The target is a bacterial DUF1993 domain-containing protein: MRYTTSSIAYAAIDQMFKGLTLSLDKAAAHAKASGVDETVYTSWRLAPDMFTMARQVQIACDIAVRGLTRLSGAEPPSFPDTEKTFAELKERIAMAQAHVKSLDVAKIDADPDADITVPMRDTTMTFKRHQFLAHFILPNVYFHVTAAYLNLRNAGVPLGKGDFLARS

The starting binder is an antibody Fv: VH: EVQLLESGGGLVQPGGSLRLSCAASGFTFSYHAMYWVRQAPGKGLEWVSSIYSLSGKTYYADSVKGRFTISRDNSKNTLYLQMNSLRAEDTAVYYCARLSKDYYGEYFAYWGQGTLVTVSS VL: DIQMTQSPSSLSASVGDRVTITCRASQSVEDKLNWYQQKPGKAPKLLIYAASNLQSGVPSRFSGSGSGTDFTLTISSLQPEDFATYYCQQIYSASLTFGQGTKLEIK

Predicted complex (target, then binder):
């Protein structure tokens, strides 16, 4: 088997989004069993200056979608950030997965040592294309999936690393 | 360069219909959520309707729900607003706007110049 | 719908003054609050997004603060070109709402 930019990306993103979906399912069950409104969990923050649990999910989706779309040579799409419920967040994850799977794999895998320039807040960054995956896309996906997981765990949802890693 | 150009405004009698268009260029139209925002003469801004990229979900202000229909034709890079059962209070300049976002938030940085709809007998 | 209330409705100030406009939401909108400037006959212009982030090309005399329900737009030293109407806008809900506007007049 050959390790390519797309094969590494899809395997990692599929695992993280499956684990995130399972964690959201457990959170929904916990909210229902506790009689707690879902927005208590989706608006949860680990600190006043950190993003909400819902926003952590939204950003994880955006990084995967925008990052892989840029590697495919296309302009990244934009999803509005209006999700308030676990069902809406799971729908967001499903849309992100569908979009990344629709991308042209040959274009993602082309020229892994060529430069890609990515706009940032006040500057641009240049990566080798394979480094854009390894040093930007995946670390950010892992960060925000972990942050969403930790928000739910901190709010009392009975999660463990097995849920994060998408193990049955 | 992102550009948005509204058209289709004009004078119409109460109860009438009008269709607004917003021609888009300079970006991949199908990838962006699009919005209509209106402003009655001498009044503030009022959101009217939204259509999301990819999902196609649509949303409407209560004041227009059931009377207005937002749509898009991605092959023509055009956003539409079909306005039926028009009332005097629908008199306004109608803007189209494209949703923008970054890591920190969502906002409207790109607007058309607006098209005037006047509903009067 | 989330009501957005601006204060004051109108304001007169001199060049060089510090100007403060407030916006209150009827429920928490987190930091999903934008500020726009509008001059007569023109489309709105984005100044601030996500409560405190300055849009590219907007002068640094503009700043925003707040979260939850209470937000503030500040102009640190008023200039003649700042004569305009200012709107806050929440984008927390799919049903977007704007404040009623604050008309800033130069003395």
């Amino acid at each position: 088997m050959r390790y390519t930019t797309s094969s590494i990306a899809y395997a990692a993103i599929d695992q993280m989004f499956k684990g995130l979906t399972l964690s959201l399912d457990k959170a929904a069950a916990h909210a229902k069993a506790s009689g707690v409104d879902e927005t208590v969990y989706t608006s949860w923050r680990l600190a006043p200056d950190m993003f909400t649990m819902a926003r952590q999910v939204q950003i994880a989706c955006d990084i995967a979608v925008r990052g892989l779309t840029r590697l495919s040579g296309a302009e990244p799409p934009s999803f509005p950030d209006t999700e308030k419920t676990f069902a809406e967040l799971k729908e967001r994850i499903a849309m992100a997965q569908a979009h990344v799977k629709s991308l042209d794999v040959a274009k993602i895998d082309a020229d892994p040592d060529a430069d890609i320039t990515v706009p940032m807040r006040d500057t641009t960054m240049t990566f080798k294309r394979h480094q854009f995956l390894a040093h930007f896309i995946l670390p950010n996906v892992y960060f925000h999936v972990t942050a969403a997981y930790l928000n739910l765990r901190n709010a009392g949802v009975p999660l463990g690393k097995g849920d994060f890693l998408a193990r049955s | 360069e992102v550009q948005l150009l509204e058209s289709g405004g004009g004078l119409v009698q109460p109860g009438g219909s009008l269709r607004l268009s917003c021609a888009a260029s300079g970006f991949t139209f199908s990838y962006h959520a699009m919005y209509w925002v209106r402003q009655a003469p001498g009044k503030g801004l009022e959101w009217v309707s939204s259509i999301y990229s990819l999902s196609g979900k649509t949303y409407y202000a209560d004041s227009v729900k059931g009377r207005f229909t937002i749509s898009r034709d991605n092959s023509k890079n055009t956003l539409y607003l079909q306005m039926n059962s028009l009332r005097a209070e629908d008199t306004a300049v109608y803007y189209c706007a494209r949703l923008s976002k970054d890591y920190y938030g969502e906002y409207f940085a790109y607007w058309g110049q607006g098209t005037l709809v006047t509903v009067s007998s | 719908d989330i009501q957005m209330t601006q204060s004051p409705s109108s304001l007169s100030a001199s060049v060089g003054d510090r100007v403060t406009i407030t916006c209150r939401a009827s429920q928490s909108v987190e930091d999903k609050l934008n500020w726009y400037q509008q001059k007569p006959g023109k489309a709105p212009k984005l100044l601030i997004y996500a409560a405190s982030n300055l849009q590219s090309g907007v002068p640094s005399r503009f700043s925003g603060s707040g979260s939850g329900t209470d937000f503030t737009l500040t102009i640190s030293s008023l200039q003649p070109e700042d004569f305009a109407t200012y709107y806050c806008q929440q984008i927390y809900s799919a049903s977007l709402t704007f404040g009623q506007g604050t008309k800033l007049e130069i003395k």

Binder residues are marked HC (heavy chain) or LC (light chain) and numbered sequentially along each chain; unmarked residues belong to the target. The site centers on a target loop running from E75 to K84, with nearby helices and a separate loop bearing R121. All structures and outcomes here come from computer prediction, not from experiment.

The first variant, HC S53A, is predicted to be neutral. This CDR-H2 serine hydrogen-bonds to the backbone of S78, whereas alanine lacks the hydroxyl and only grazes it. The bond seems dispensable, and the starting design remains the running best.

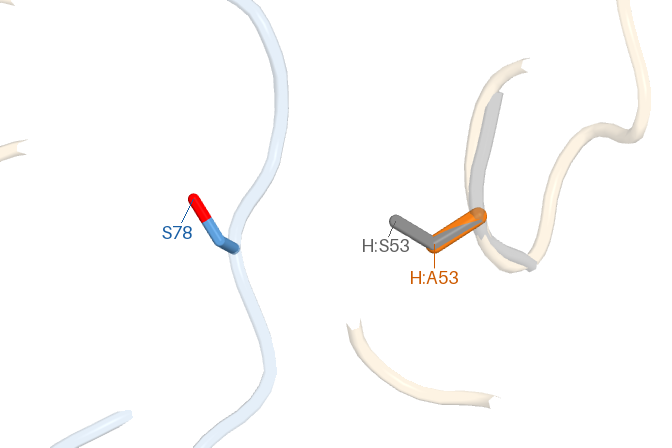
HC S53A beside S78, with the old side chain in gray, the new one in orange and the target in blue. Dashes in these pictures mark polar contacts in a single prediction; a bond that most other predictions lack is treated as absent in the text.

In the model, LC E30D makes the binder no more or less sticky toward the target. The CDR-L1 glutamate brushes S43, R45 and T52, while the shorter aspartate forms a salt bridge with R45. The cost of shedding water may cancel the gain, and the substitution is not kept.

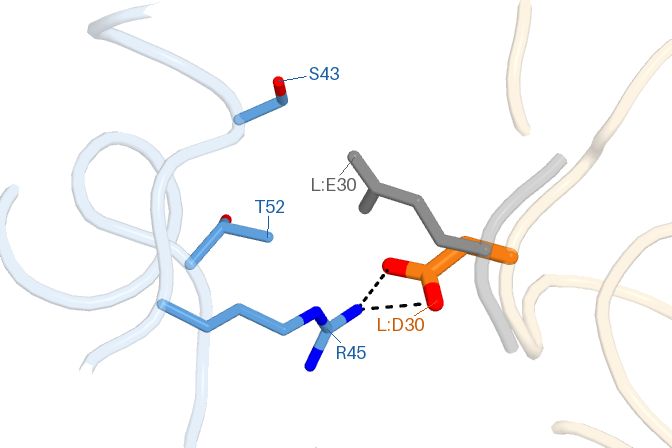
LC E30D with target residues S43, R45 and T52.

The predicted effect of LC N53Y on binding is favorable. In CDR-L2, a hydrogen bond to R121 gives way to packing against it, and neighboring LC L54 gains a backbone hydrogen bond to the same arginine, although HC Y31 loses contact with P76. An aromatic ring plausibly suits arginine's long, flat-ended side chain. This variant becomes the running best.

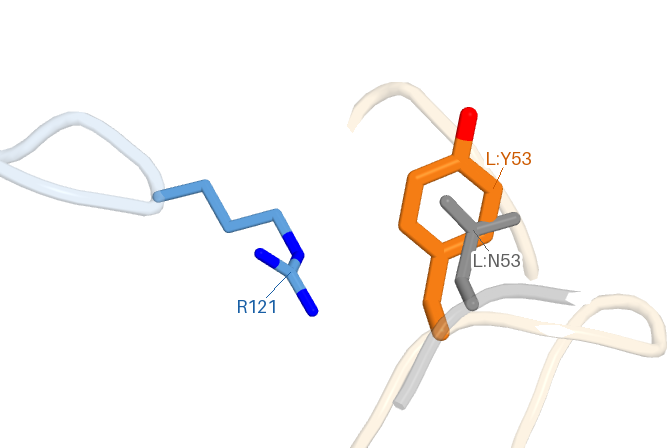
LC N53Y beside the target's R121.

Under HC Y52R, HC G105R and LC Y53R together, predicted affinity goes down. HC R52 retains the contacts with P80 and T82 and adds salt bridges to E83 and E91, but HC K57 loses its own bridge to E91. HC R105 scarcely reaches R121, HC Y103 loses a backbone hydrogen bond to R55, and LC R53 trades packing on R121 for a bridge to D122. The new charge pairs apparently fail to cover the losses, though no single substitution can be blamed. All three are dropped.

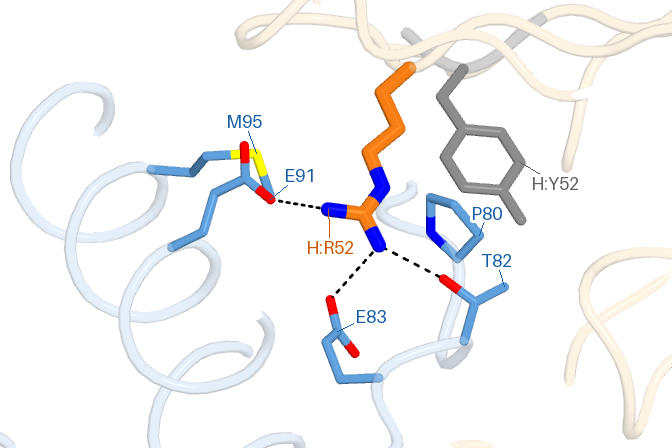
HC Y52R among target residues P80, T82, E83, E91 and M95.

The binder bearing HC T28H is expected to stick about as well as the running best. The backbone hydrogen bond from this CDR-H1 position to E75 survives, and histidine adds packing on that glutamate. The extra contact brings no clear benefit, so threonine stays.

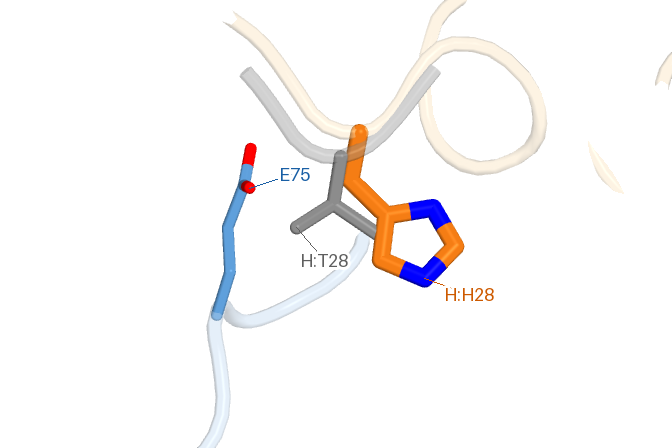
HC T28H next to the target's E75.

HC T28Y, HC H32T and HC E106K together are predicted to compromise binding severely. In the running best, HC T28 and HC H32 hydrogen-bond to E75, while HC E106 lies against P80 and D81 and bonds to the D81 backbone. The variant cannot be placed reliably on the target, so its contacts offer no explanation, and it is discarded.

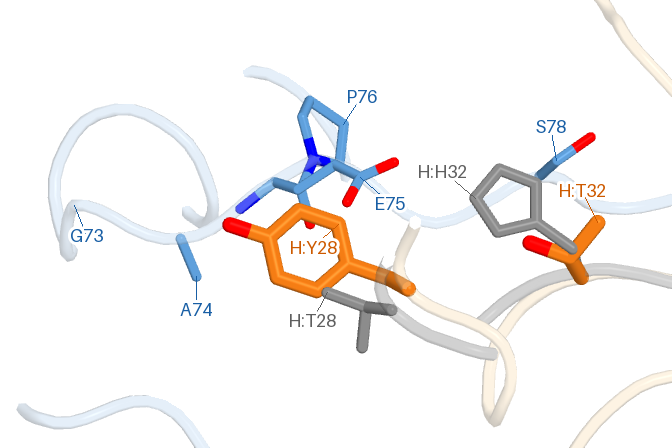
HC T28Y and HC H32T, laid onto the earlier design's pose, with target residues G73, A74, E75, P76 and S78.

As modelled, HC Y31W, HC L99E and HC Y103F render the binder far less sticky. The tryptophan keeps P77 and H99 but shifts from E75 to T69 and A74. The glutamate gains a backbone hydrogen bond to S78 while setting a charge against nonpolar P80. The phenylalanine leaves F51, I59, H144 and R55 for I63 and F136. Either the charge or the displaced ring could be costly, but their effects are not separated, and nothing is retained.

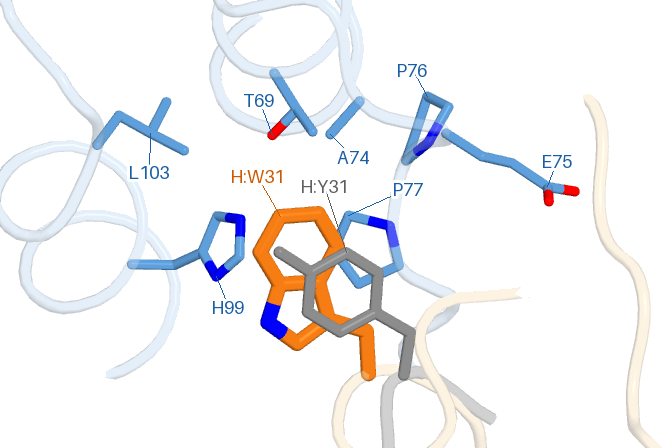
HC Y31W with target residues including T69, A74, E75, P77 and H99.

The computed effect of HC G105Q is detrimental. Glycine makes only glancing contact with R55, and glutamine does no more with R121. Nearby in CDR-H3, however, HC Y103 loses its packing on F51 and I59 and its backbone hydrogen bond to R55. That bond also disappears in the variant containing HC G105R, suggesting that a long side chain here disturbs the loop's seating. Glycine stays.

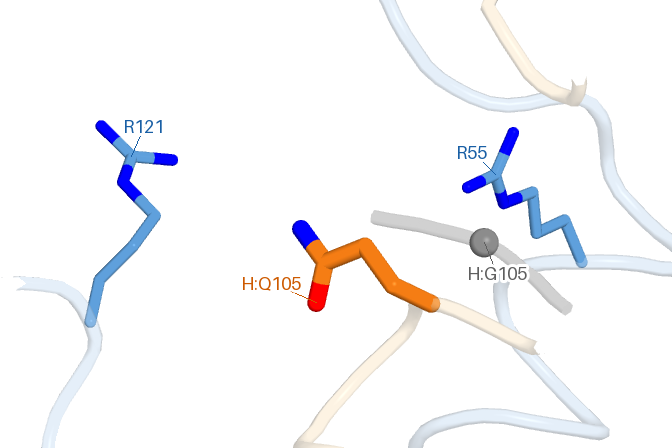
HC G105Q with the target's R55 and R121.

With HC F27I, HC Y31F and HC L99M, predicted affinity falls. HC position 27 remains at the fringe of E75, and HC F31 preserves the tyrosine's contacts, but methionine loses leucine's hold on P80. LC A94 also comes away from T82. Looser packing on the central loop is a plausible, unisolated cause, and the set is rejected.

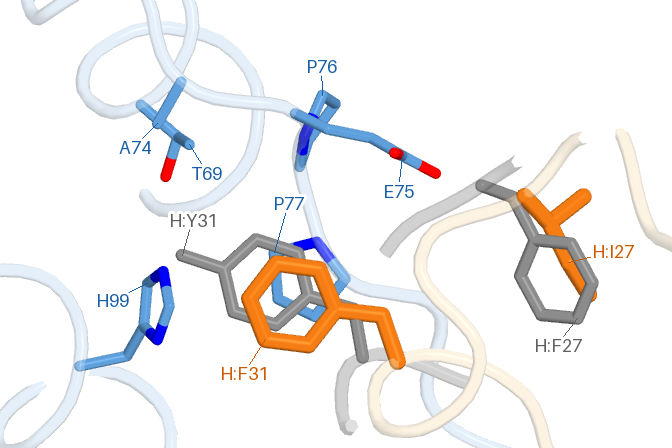
HC Y31F and HC F27I with target residues including E75, P76, P77 and H99.

The binder bearing LC Y53A is predicted to stick worse than the running best. Alanine hardly reaches R121, and no other contact changes. This supports the inference that the ring's packing matters in itself, and tyrosine is retained.

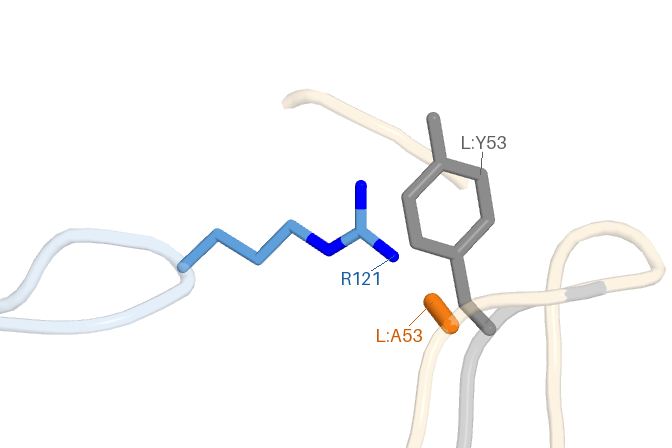
LC Y53A and the target's R121.

By the prediction, HC L54M appears neutral. Leucine and methionine both rest against F79, so this CDR-H2 position seems to accept either hydrophobic side chain. The running best is unchanged.

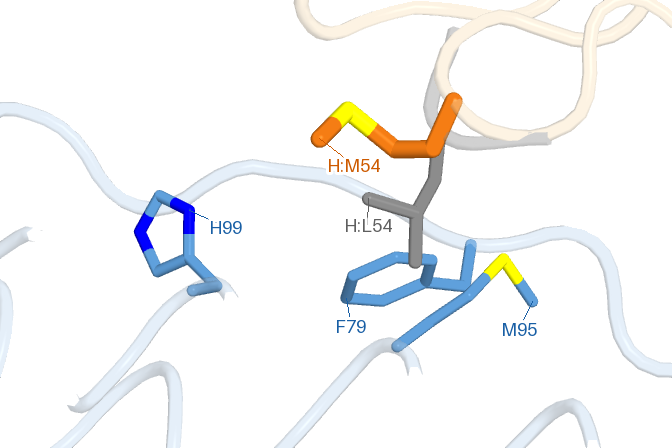
HC L54M with target residues F79, M95 and H99.

LC L54I leaves the modelled binder about as sticky as before. Its hydrogen bond to R121 comes from the backbone, which isoleucine supplies just as leucine does. It is not carried forward.

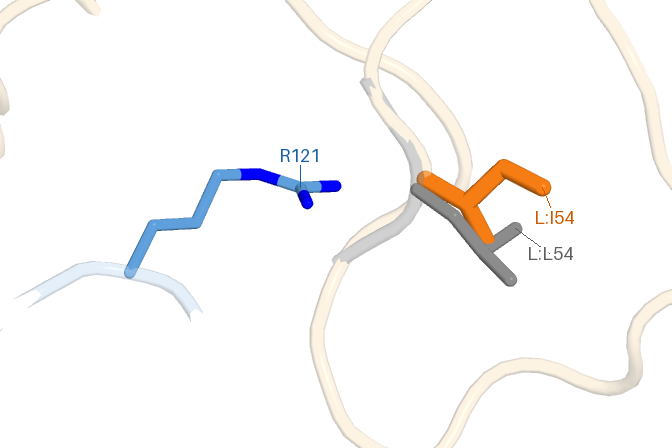
LC L54I near the target's R121.

The predicted effect of HC Y31N, HC H32R and LC K32R together is favorable. Asparagine gives up the ring's packing on E75 and H99 for hydrogen bonds to the backbone of E75 and P76, while keeping its contacts with P77 and S78. HC R32 loses histidine's bond to E75 but still lies against S78, and LC R32 preserves lysine's bond to the D81 backbone. HC L54 also gains contact with P77. Better pairing with the loop's backbone may explain the gain, but credit belongs to the set, which enters the running best.

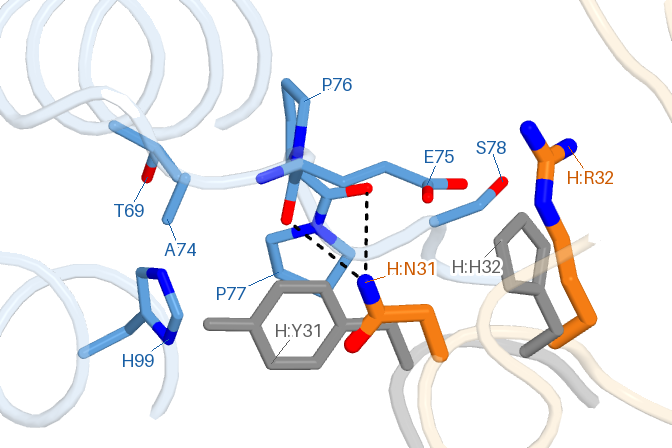
HC Y31N and HC H32R with target residues including E75, P76, P77, S78 and H99.

Under HC S55N, HC E106S and LC Y92L, predicted affinity goes up. HC N55 packs against F79 and M95, where serine only skims M95, and HC Y52 and HC L54 gain contacts with F79 and M95, respectively. HC S106 surrenders glutamate's packing and hydrogen bond but removes a negative charge beside D81. LC L92 loses tyrosine's contacts with K84, and LC R32 now sits near the like-charged R55. Closer CDR-H2 packing and relief of acidic repulsion may outweigh these costs, though their shares are unknown. All three substitutions are kept.

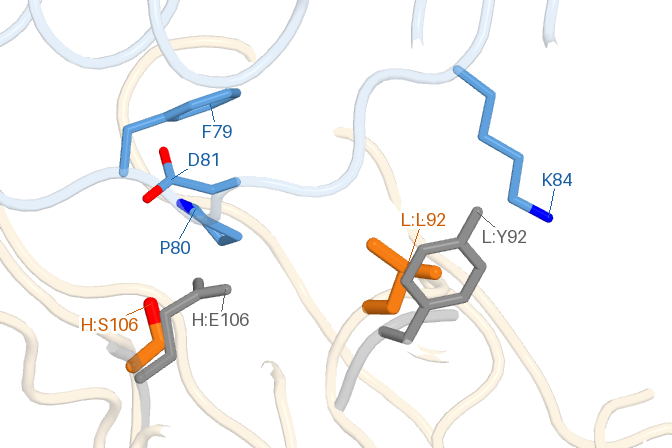
HC E106S and LC Y92L with target residues F79, P80, D81 and K84.

The best design overall combines HC Y31N, H32R, S55N and E106S with LC K32R, N53Y and Y92L. It has a confidently modelled interface and is predicted to bind far better than the start: VH: EVQLLESGGGLVQPGGSLRLSCAASGFTFSNRAMYWVRQAPGKGLEWVSSIYSLNGKTYYADSVKGRFTISRDNSKNTLYLQMNSLRAEDTAVYYCARLSKDYYGSYFAYWGQGTLVTVSS VL: DIQMTQSPSSLSASVGDRVTITCRASQSVEDRLNWYQQKPGKAPKLLIYAASYLQSGVPSRFSGSGSGTDFTLTISSLQPEDFATYYCQQILSASLTFGQGTKLEIK

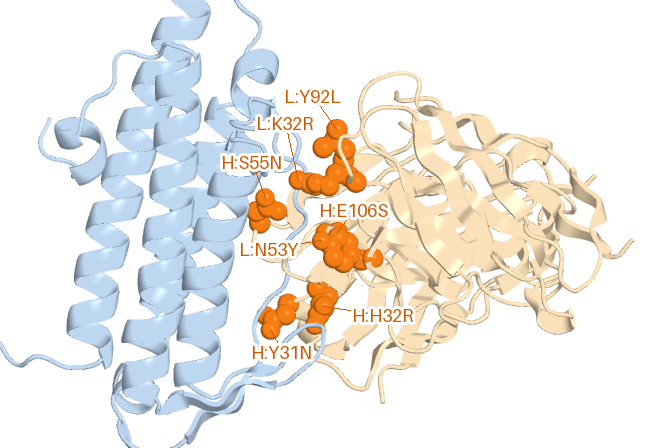
The whole final complex, with the target pale blue, the binder pale orange and side chains that differ from the start as orange spheres.

The predictions favor a binder that follows the target's central loop with both polar and nonpolar groups. HC N31 and LC R32 hydrogen-bond to its backbone, while HC A33, HC Y52 and HC L99 surround P80, and HC L54 and HC N55 cover F79 and nearby M95. The untested lysines HC K57 and HC K101 pair with E91 and with D62 and D81, respectively. Beyond the loop, the favored arrangement places a tyrosine at LC 53 against R121 and another at HC 103 against F51, I59 and H144, with glycine at HC 105.

The clearest things to avoid are stripping the ring from LC 53 and putting a long side chain at HC 105. More tentatively, the combined variants favor keeping leucine at HC 99 and using a small, neutral residue at HC 106, beside D81. An added salt bridge or peripheral contact does not by itself ensure better predicted binding.